Minibinder variants against a YdhG-like domain-containing protein

The starting design was a 94-residue minibinder that lay against its target, a YdhG-like domain-containing protein from Actinomycetota, through its first two helices, the loop between them and its N-terminal segment.

Starting design: QEEFDIDEFADDFTGKDPPDDAGMLVNFAVSIAIRSGSERAARRIAEKLSEEDAIELFSRLLRARRRIRPRVIETVQRVLRRRFPGVRFVYRRQ

Target: MWPPCLATRGWSCQNYVVAKNEVDAYLAGCPQPQRSTLQALRASIKKILPDAEETIYYGVPAYKVEGRGVAGFASFKKHCSYFPMSGSVLVQLPNELAAFVTTKGALQFPIDKPLSHILVKKLIKTRLAEIPSKGR

Predicted starting complex, target first:
């Protein structure tokens, strides 16, 4: 819900920078407990990738570094998914992912059990190692 | 390969556990049609839609047809006509 007061009032709107994030809207539409679980994942991703572009990509929250997708997630009725944005990330972490249901492009986790920050960090580091970077 | 494989992504969306928002599959399919152009991924989503969502999807594809390869729309049309023979899905190139 966007209050119409300050953000839409005439020329004085330039005194405020109010940004509505499409990922905020996505999460607001998620049922509980998925919303809280994915909010925790979002917080982990943002801590690991503070400069990443947070956007909606193919209808789901995603994080891009220099135009390349690095992480994403989605809410389902009976599970949540983490998307490594590559078909080769999850296969590199067999021990860490042994307790989870995976496909080549999705890591499924319970609607009420957030992925640990340590696991999210490993997932992101593994993906970043696949992406060429000039600034390394 | 570093690129996101849209077909692998679609596997999660077309599984037994659907997205919690009915509109999410429609949004995903429209995004596939515009950004990827993958007929296979678009077909797979069309196979999973309710009749209501199929009608919404087709309407959105027609509204965006200048941004979508005709073959993608035709592929979706073929699936929806088979699945929902009582609904008219009409597409003609302009």
């Amino acid at each position: 819900m966007w209050p119409p007061c300050l953000a839409t009032r005439g020329w004085s709107c330039q005194n405020y920078v109010v940004a509505k994030n499409e990922v905020d809207a996505y999460l607001a539409g998620c049922p509980q407990p998925q919303r809280s679980t994915l909010q925790a994942l979002r917080a982990s991703i943002k801590k690991i990738l503070p400069d990443a572009e947070e956007t909606i990509y193919y209808g789901v929250p995603a994080y891009k570094v220099e135009g390349r997708g690095v992480a994403g997630f989605a809410s389902f009725k009976k599970h949540c998914s983490y998307f490594p944005m590559s078909g080769s990330v999850l296969v590199q972490l067999p021990n860490e992912l042994a307790a989870f249901v995976t496909t080549k492009g999705a890591l499924q986790f319970p609607i009420d059990k957030p992925l640990s920050h340590i696991l999210v960090k490993k997932l992101i580091k593994t993906r970043l190692a696949e992406i060429p970077s000039k600034g390394r | 390969q570093e690129e996101f494989d849209i077909d692998e992504f679609a596997d999660d969306f077309t599984g037994k556990d659907p997205p919690d928002d009915a509109g999410m599959l429609v949004n995903f399919a429209v995004s596939i049609a515009i950004r990827s152009g993958s007929e296979r991924a678009a077909r797979r989503i069309a196979e999973k839609l309710s009749e209501e969502d199929a009608i919404e999807l087709f309407s959105r594809l027609l509204r965006a047809r200048r941004r979508i390869r005709p073959r993608v729309i035709e592929t979706v049309q073929r699936v929806l006509r088979r699945r929902f023979p009582g609904v008219r899905f009409v597409y003609r190139r302009q």

The binder's Phe4, Ile6 and Phe9, together with Phe28, Ser31, Ile32, Arg35 and Ser36 of helix 2, gathered around target Tyr58. Helix 1 also covered target Val60 and Phe83, while the loop from binder Asp17 to Asp20 ran along target Ser75 to His79. Salt bridges joined binder Glu3 to target Arg68 and binder Glu8 to target Lys104. Every structure and effect on binding described here was computed, not measured.

Each round mutated the parent sequence, meaning the best design up to that point, and was compared with it.

Round 1. With Ser36Met, the modelled interface deteriorated. The serine, in helix 2, had rested against target Tyr58, whereas the methionine variant could not be placed reliably on the target. A longer side chain may have lacked room beside the tyrosine ring. The parent sequence was retained.

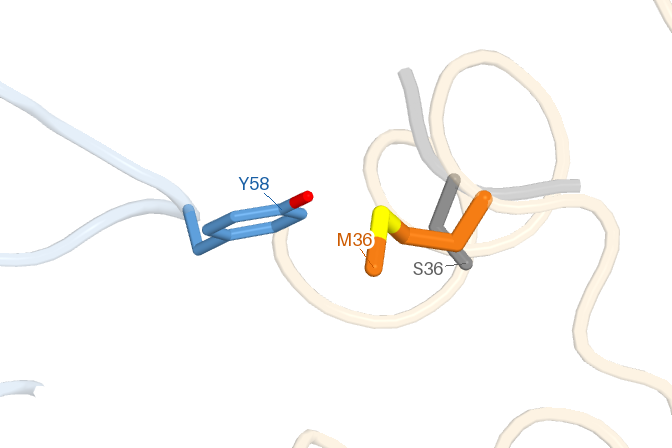
Ser36Met beside target Tyr58, with the old side chain in gray, the new one in orange and the target in blue. Dashes in these pictures mark polar contacts in a single prediction; some don't hold up in repeat predictions, and the text doesn't count them.

Round 2. Pro18Tyr sent computed binding down and was dropped. This loop proline had lain against target Lys77, their backbones joined by a hydrogen bond. The variant gave no trustworthy binding geometry. Proline restricts backbone rotation, so its removal plausibly loosened the shape needed for that pairing.

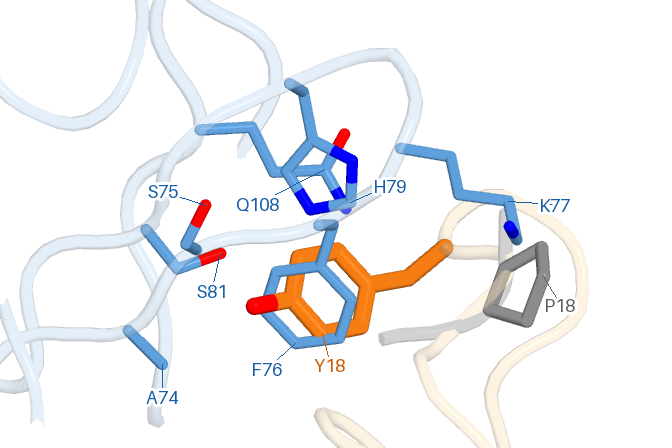
Pro18Tyr, overlaid on the earlier design's pose, near target Phe76, Lys77 and His79.

Round 3. After Asp21Asn, the modelled interface improved. The loop aspartate had made no lasting contact, while asparagine grazed target Tyr26, Gly29 and Cys30. Nearby, binder Asp17 gained a hydrogen bond to the backbone of target Lys77, and binder Asp20 gained one to target Gln34. Removing a charge from an acidic loop while keeping a similar polar shape may have helped it settle. Asn21 entered the parent sequence.

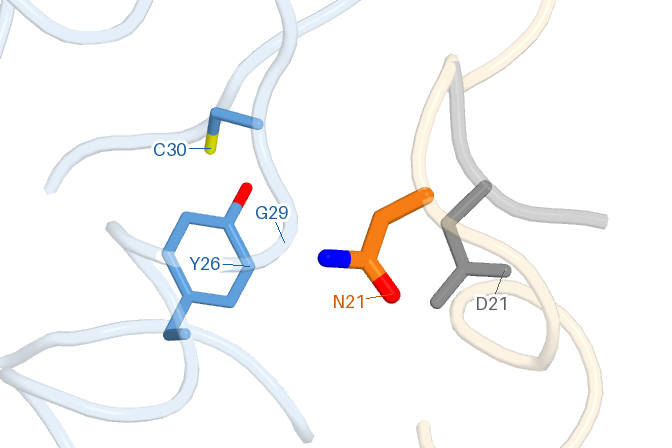
Asp21Asn with target Tyr26, Gly29 and Cys30.

Round 4. Glu3Asp raised computed binding and was carried forward. Both acids, near the binder's N-terminus, formed salt bridges with target Arg68 and Arg127, but the shorter aspartate also packed against Arg127, suggesting a snugger fit. Helix 1 changed too: binder Asp12 traded a hydrogen bond with target Ser81 for one with Thr103 and left target Phe76, while binder Glu8 lost its packing against target Lys104.

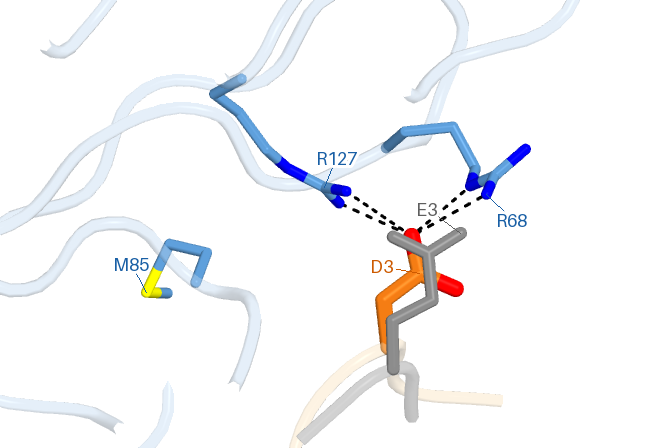
Glu3Asp with target Arg68, Met85 and Arg127.

Round 5. Asp12Val left computed binding about level. In helix 1, the aspartate had hydrogen-bonded to target Thr103 and touched Ala106. Valine gave up the bond, kept Ala106 and reached target Phe83, and binder Asp3 picked up target Ser86. The added nonpolar contact apparently offset the lost polar one. The parent sequence stood.

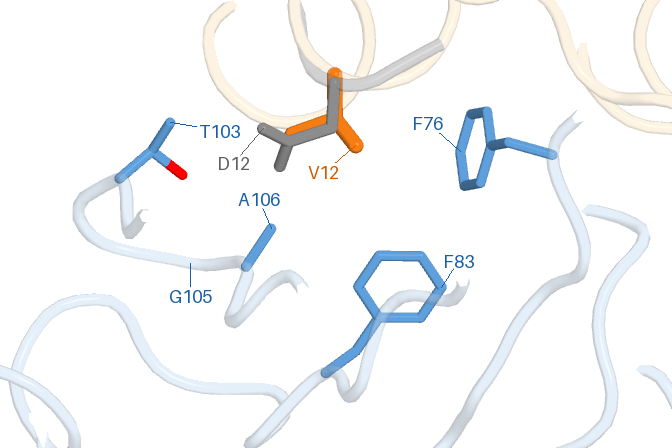
Asp12Val among target Phe83, Thr103 and Ala106.

Round 6. Phe28Ala improved the modelled interface and joined the parent sequence. The helix 2 phenylalanine had leaned on target Tyr58, whereas alanine only brushed Tyr58 and Gly59. The gains came elsewhere: binder Met24 reached target Val60, and binder Asp3 contacted target Ser86 and formed a backbone-to-backbone hydrogen bond with Gly87. Although the bulky ring made a contact of its own, it may have kept the rest of the binder from seating closely.

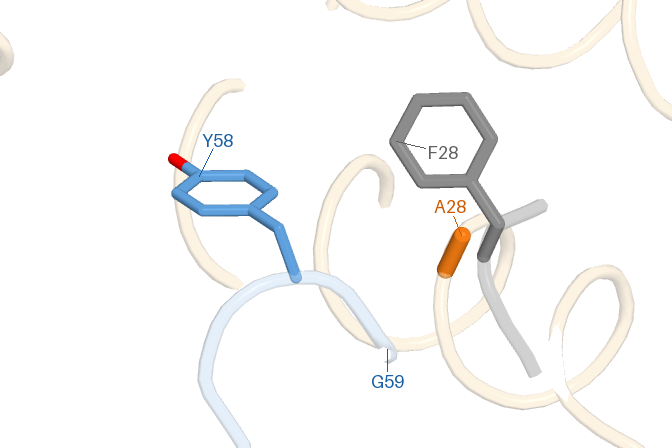
Phe28Ala next to target Tyr58 and Gly59.

Round 7. With Asp17Gln, computed binding went down sharply. The loop aspartate had nestled against target Lys77, Lys78 and His79, hydrogen-bonding to their backbones and to the histidine side chain. No dependable complex emerged with glutamine. A short carboxylate suits a run of backbone NH groups among basic residues, and a longer, neutral amide probably could not stand in for it. Asp17 stayed.

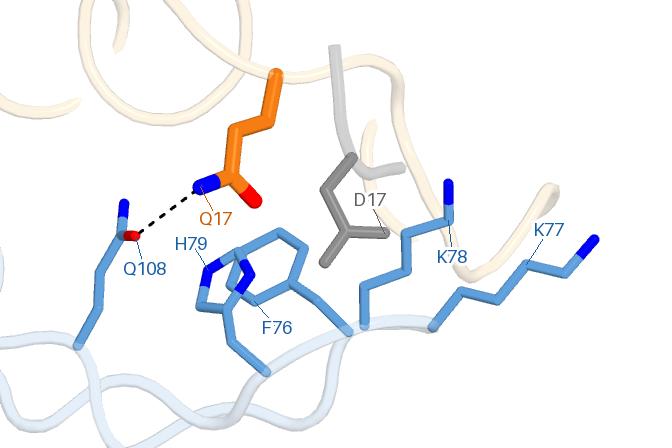
Asp17Gln against target Lys77, Lys78 and His79.

Round 8. Glu8Arg caused the modelled interface to deteriorate badly and was discarded. The salt bridge from helix 1 to target Lys104 disappeared, and arginine lay against the same lysine, bringing positive charges together. Binder Glu2 also lost its hold on target Tyr57 and Tyr58. These penalties seem to have outweighed new packing of binder Phe9 on target Val60 and binder Phe13 on target Phe76.

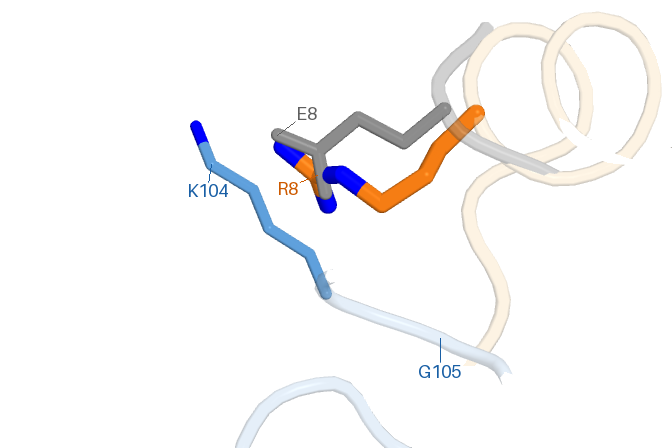
Glu8Arg near target Lys104 and Gly105.

Round 9. Asp20Ile made little difference to computed binding and was not adopted. Isoleucine preserved this loop position's packing against target Pro31, Ser75, Phe76 and Lys77, along with its backbone pairing with Ser75. The aspartate's side-chain hydrogen bonds to target Gln34 and Ser75 were lost, which suggested that packing and backbone placement mattered more here than the carboxylate.

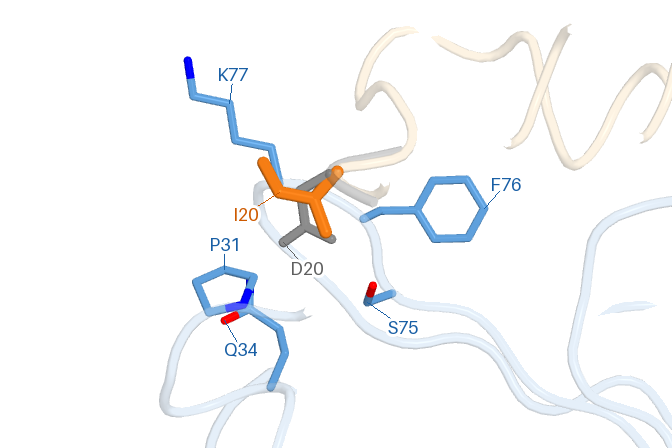
Asp20Ile among target Pro31, Gln34, Ser75, Phe76 and Lys77.

Round 10. Under Asp12Leu, the modelled interface held steady. Like valine, leucine contacted target Phe83 and Ala106 and gave up the hydrogen bond to Thr103. Binder Phe13 gained target Phe76, binder Asn21 engaged target Cys30 and the Gly29 backbone, and binder Met24 left target Ala74. Polar and nonpolar contacts again appeared to trade evenly, and the parent sequence kept Asp12.

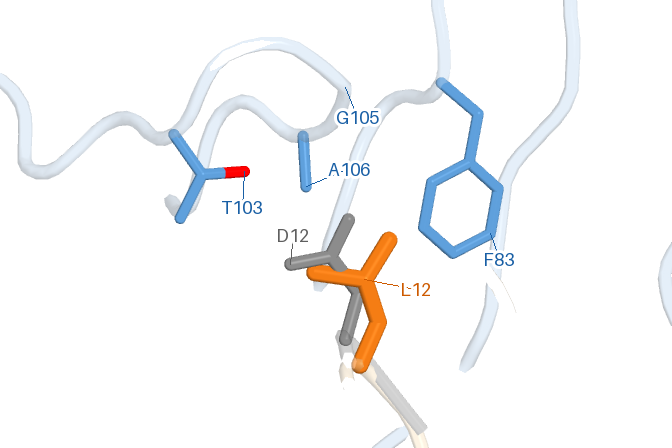
Asp12Leu with target Phe83, Thr103 and Ala106.

Round 11. Pro19Phe drove computed binding far down, so proline remained. It had sat against target Phe76 from within the connecting loop. Phenylalanine could in principle pair with that aromatic ring, but the variant's position on the target was uncertain. Added bulk, lost backbone rigidity or both may have been responsible.

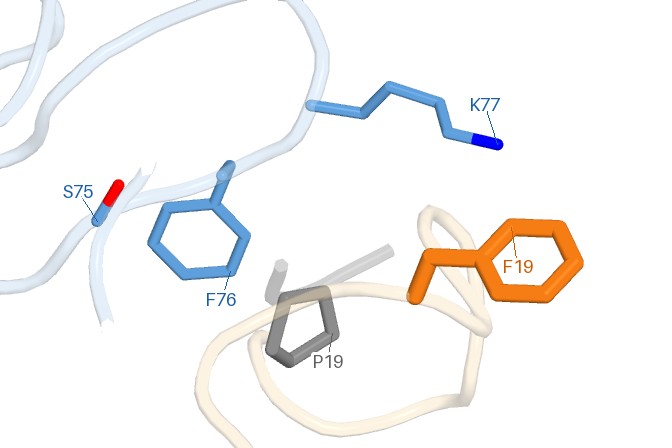
Pro19Phe, overlaid on the earlier design's pose, with target Ser75, Phe76 and Lys77.

Round 12. With Pro19Met, the modelled interface deteriorated severely, and the parent sequence was unchanged. The arrangement with proline against target Phe76 again gave way to an unreliable model. Since a flexible nonpolar chain also failed, hydrophobicity alone seemed insufficient, pointing to proline's compact ring and constrained backbone.

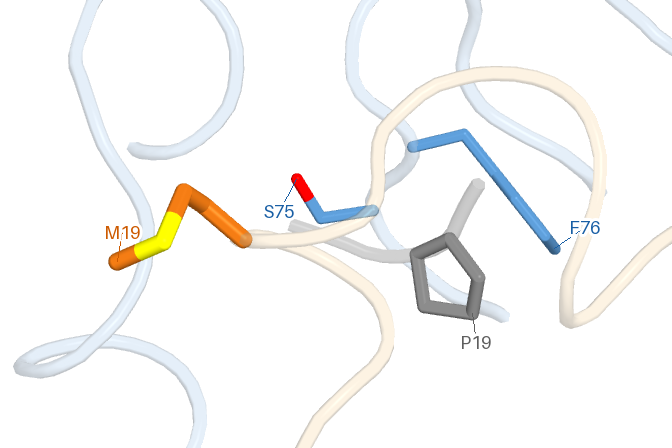
Pro19Met, overlaid on the earlier design's pose, beside target Ser75 and Phe76.

Round 13. Asn21Leu lowered computed binding steeply and was set aside. In the current parent sequence, the asparagine rested on target Tyr26 and hydrogen-bonded to its backbone. Leucine's side chain cannot make that bond, and the variant found no convincing placement. Together with round 3, this suggested a preference for a neutral hydrogen-bond donor, a role neither aspartate nor leucine fills.

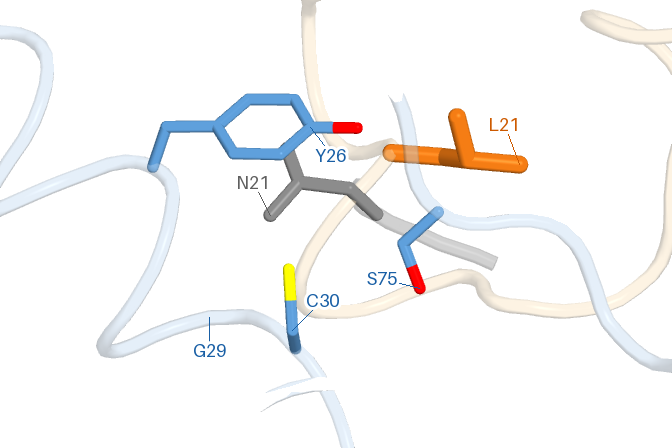
Asn21Leu, overlaid on the earlier design's pose, near target Tyr26, Gly29 and Cys30.

Round 14. Ser36Phe brought a large deterioration in the modelled interface. By now the serine only skimmed target Tyr58, yet replacing it with an aromatic ring left the binding geometry unresolved. As with methionine, crowding was a plausible cause: a residue that makes little contact may still need to be small. Ser36 was kept.

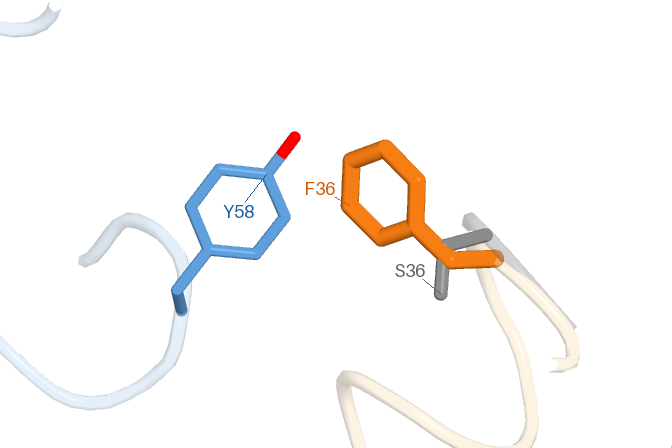
Ser36Phe beside target Tyr58.

Round 15. After Phe13Leu, computed binding went up, and the variant became the parent sequence. The helix 1 phenylalanine had pressed on target Val60 and Phe83, whereas leucine only lightly touched those residues, Tyr58 and Phe76. Binder Phe9 gained contact with target Val60, though binder Asp3 left target Ser86 and binder Met24 left target Ala74. The smaller side chain may have made room for Phe9, but the contacts did not fully explain the gain.

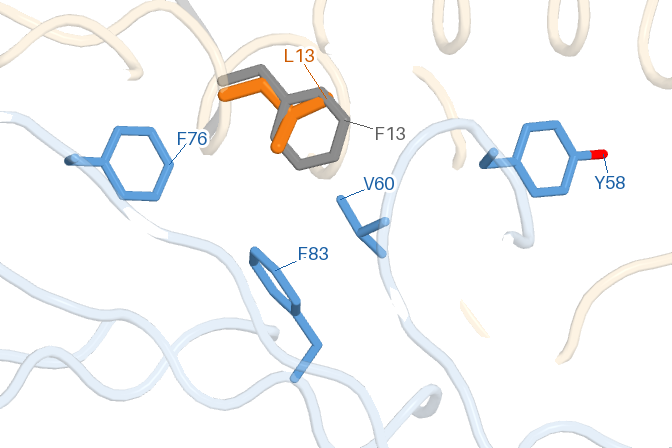
Phe13Leu among target Tyr58, Val60, Phe76 and Phe83.

Round 16. Asp3Tyr produced no appreciable change in computed binding. The salt bridges to target Arg68 and Arg127 were replaced by packing against target Ser86, Ser88 and Glu130 and a backbone pairing with Gly87. Binder Asn21 gained a hydrogen bond to the target's Gly29 backbone, while binder Glu2 lost target Tyr57 and its hydrogen bond to Tyr58. The gains and losses seemed to cancel, and Asp3 stayed.

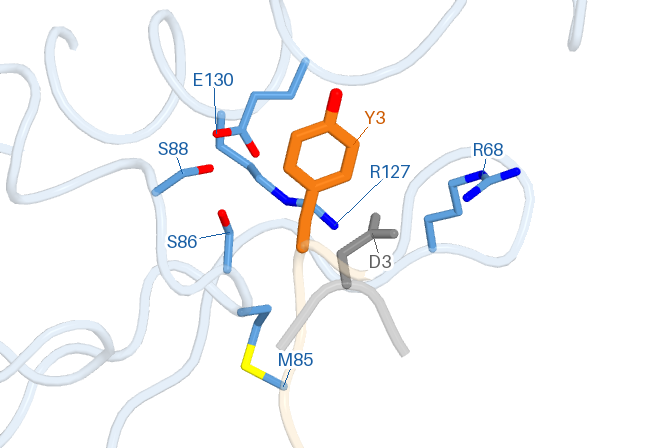
Asp3Tyr with target Arg68, Ser86, Ser88, Arg127 and Glu130.

Round 17. With Ile6Trp, the modelled interface deteriorated greatly, and the mutation was dropped. Both side chains reached target Tyr58 from helix 1, but with tryptophan, binder Glu2 lost its hydrogen bonds to target Tyr57 and Tyr58 and its packing on Tyr57. The large indole may have disturbed the local fit. The same Glu2 losses had been tolerated in round 16, however, so they were at most a partial explanation.

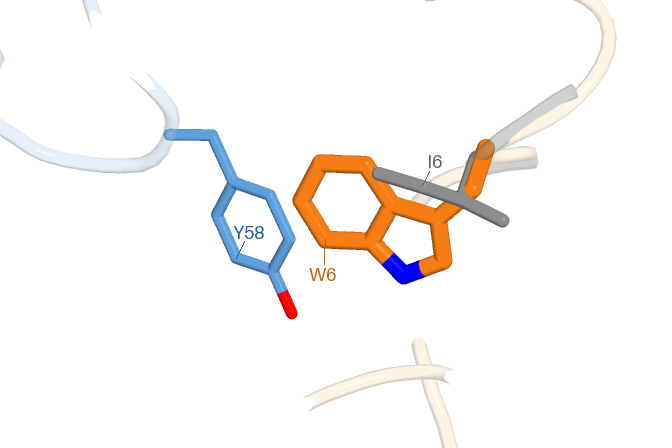
Ile6Trp against target Tyr58.

Round 18. Arg35Leu kept computed binding essentially where it was. The helix 2 arginine had lain across target Tyr57 and Tyr58 with its positive charge close to target Lys64. Leucine touched only Tyr58, so relief from repulsion may have been balanced by lost packing. The parent sequence retained arginine.

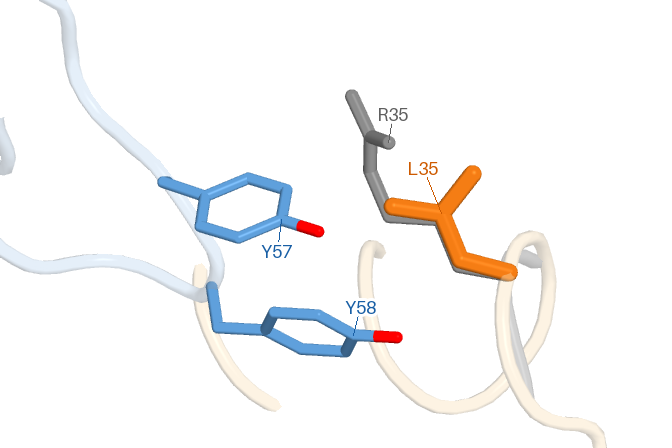
Arg35Leu next to target Tyr57 and Tyr58.

Round 19. Pro19Trp took computed binding a long way down and was rejected. Unlike proline on target Phe76, tryptophan found no consistent partner. Binder Asp17 lost its packing on target Lys77, binder Asp20 its backbone bond to target Ser75, and binder Glu8 its salt bridge to target Lys104. Although binder Ser31 gained a hydrogen bond to the target's Tyr58 backbone, the losses on both sides of position 19 suggested that proline organized the loop.

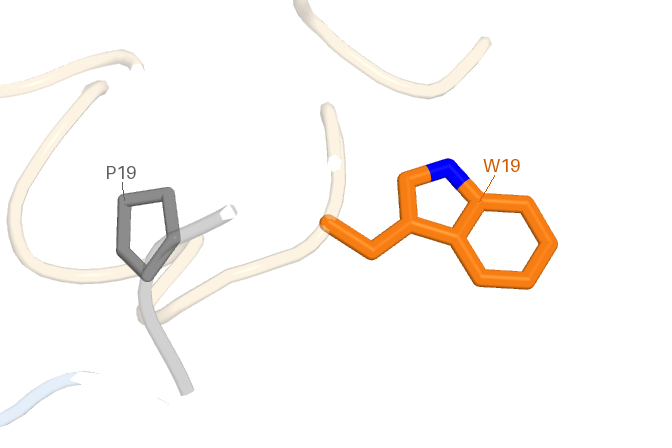
Pro19Trp, with the old binder overlaid on the new pose and no target residue near enough to be drawn.

The best design overall was the parent sequence from round 15, carrying Glu3Asp + Phe13Leu + Asp21Asn + Phe28Ala. Its computed binding ranked far above that of the starting design, and its interface was predicted with confidence.

Final design: QEDFDIDEFADDLTGKDPPDNAGMLVNAAVSIAIRSGSERAARRIAEKLSEEDAIELFSRLLRARRRIRPRVIETVQRVLRRRFPGVRFVYRRQ

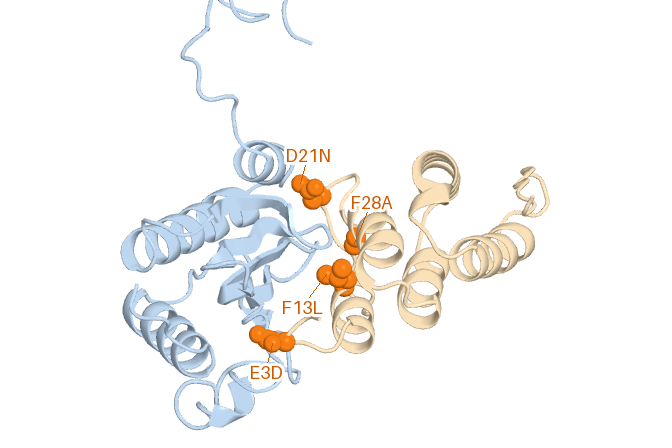
The whole final complex, with the target in pale blue, the binder in pale orange and the side chains that differ from the start as orange spheres.

The predictions favor a binder that holds a well-defined loop along target Ser75 to His79. In that loop they call for aspartate at binder position 17 to meet the target backbone, prolines at 18 and 19, and a neutral amide at 21 beside target Tyr26. Position 20 accepted aspartate or isoleucine, both of which preserved its packing and backbone pairing.

Around target Tyr58, Val60 and Phe83, the models favor a largely hydrophobic surface without excess bulk. Binder Phe4, Ile6, Phe9, Met24 and Ile32 supplied much of the packing, with leucine preferred to phenylalanine at 13 and alanine preferred to it at 28. An acid at binder position 8 suits target Lys104. At position 3, aspartate served better than glutamate against target Arg68 and Arg127, though tyrosine matched it through other contacts. Binder positions 12 and 35 also tolerated aliphatic replacements.

The changes to avoid, according to these predictions, are large side chains at binder position 36, tryptophan at 6, a positive charge at 8, glutamine at 17, leucine at 21 and the loss of either loop proline.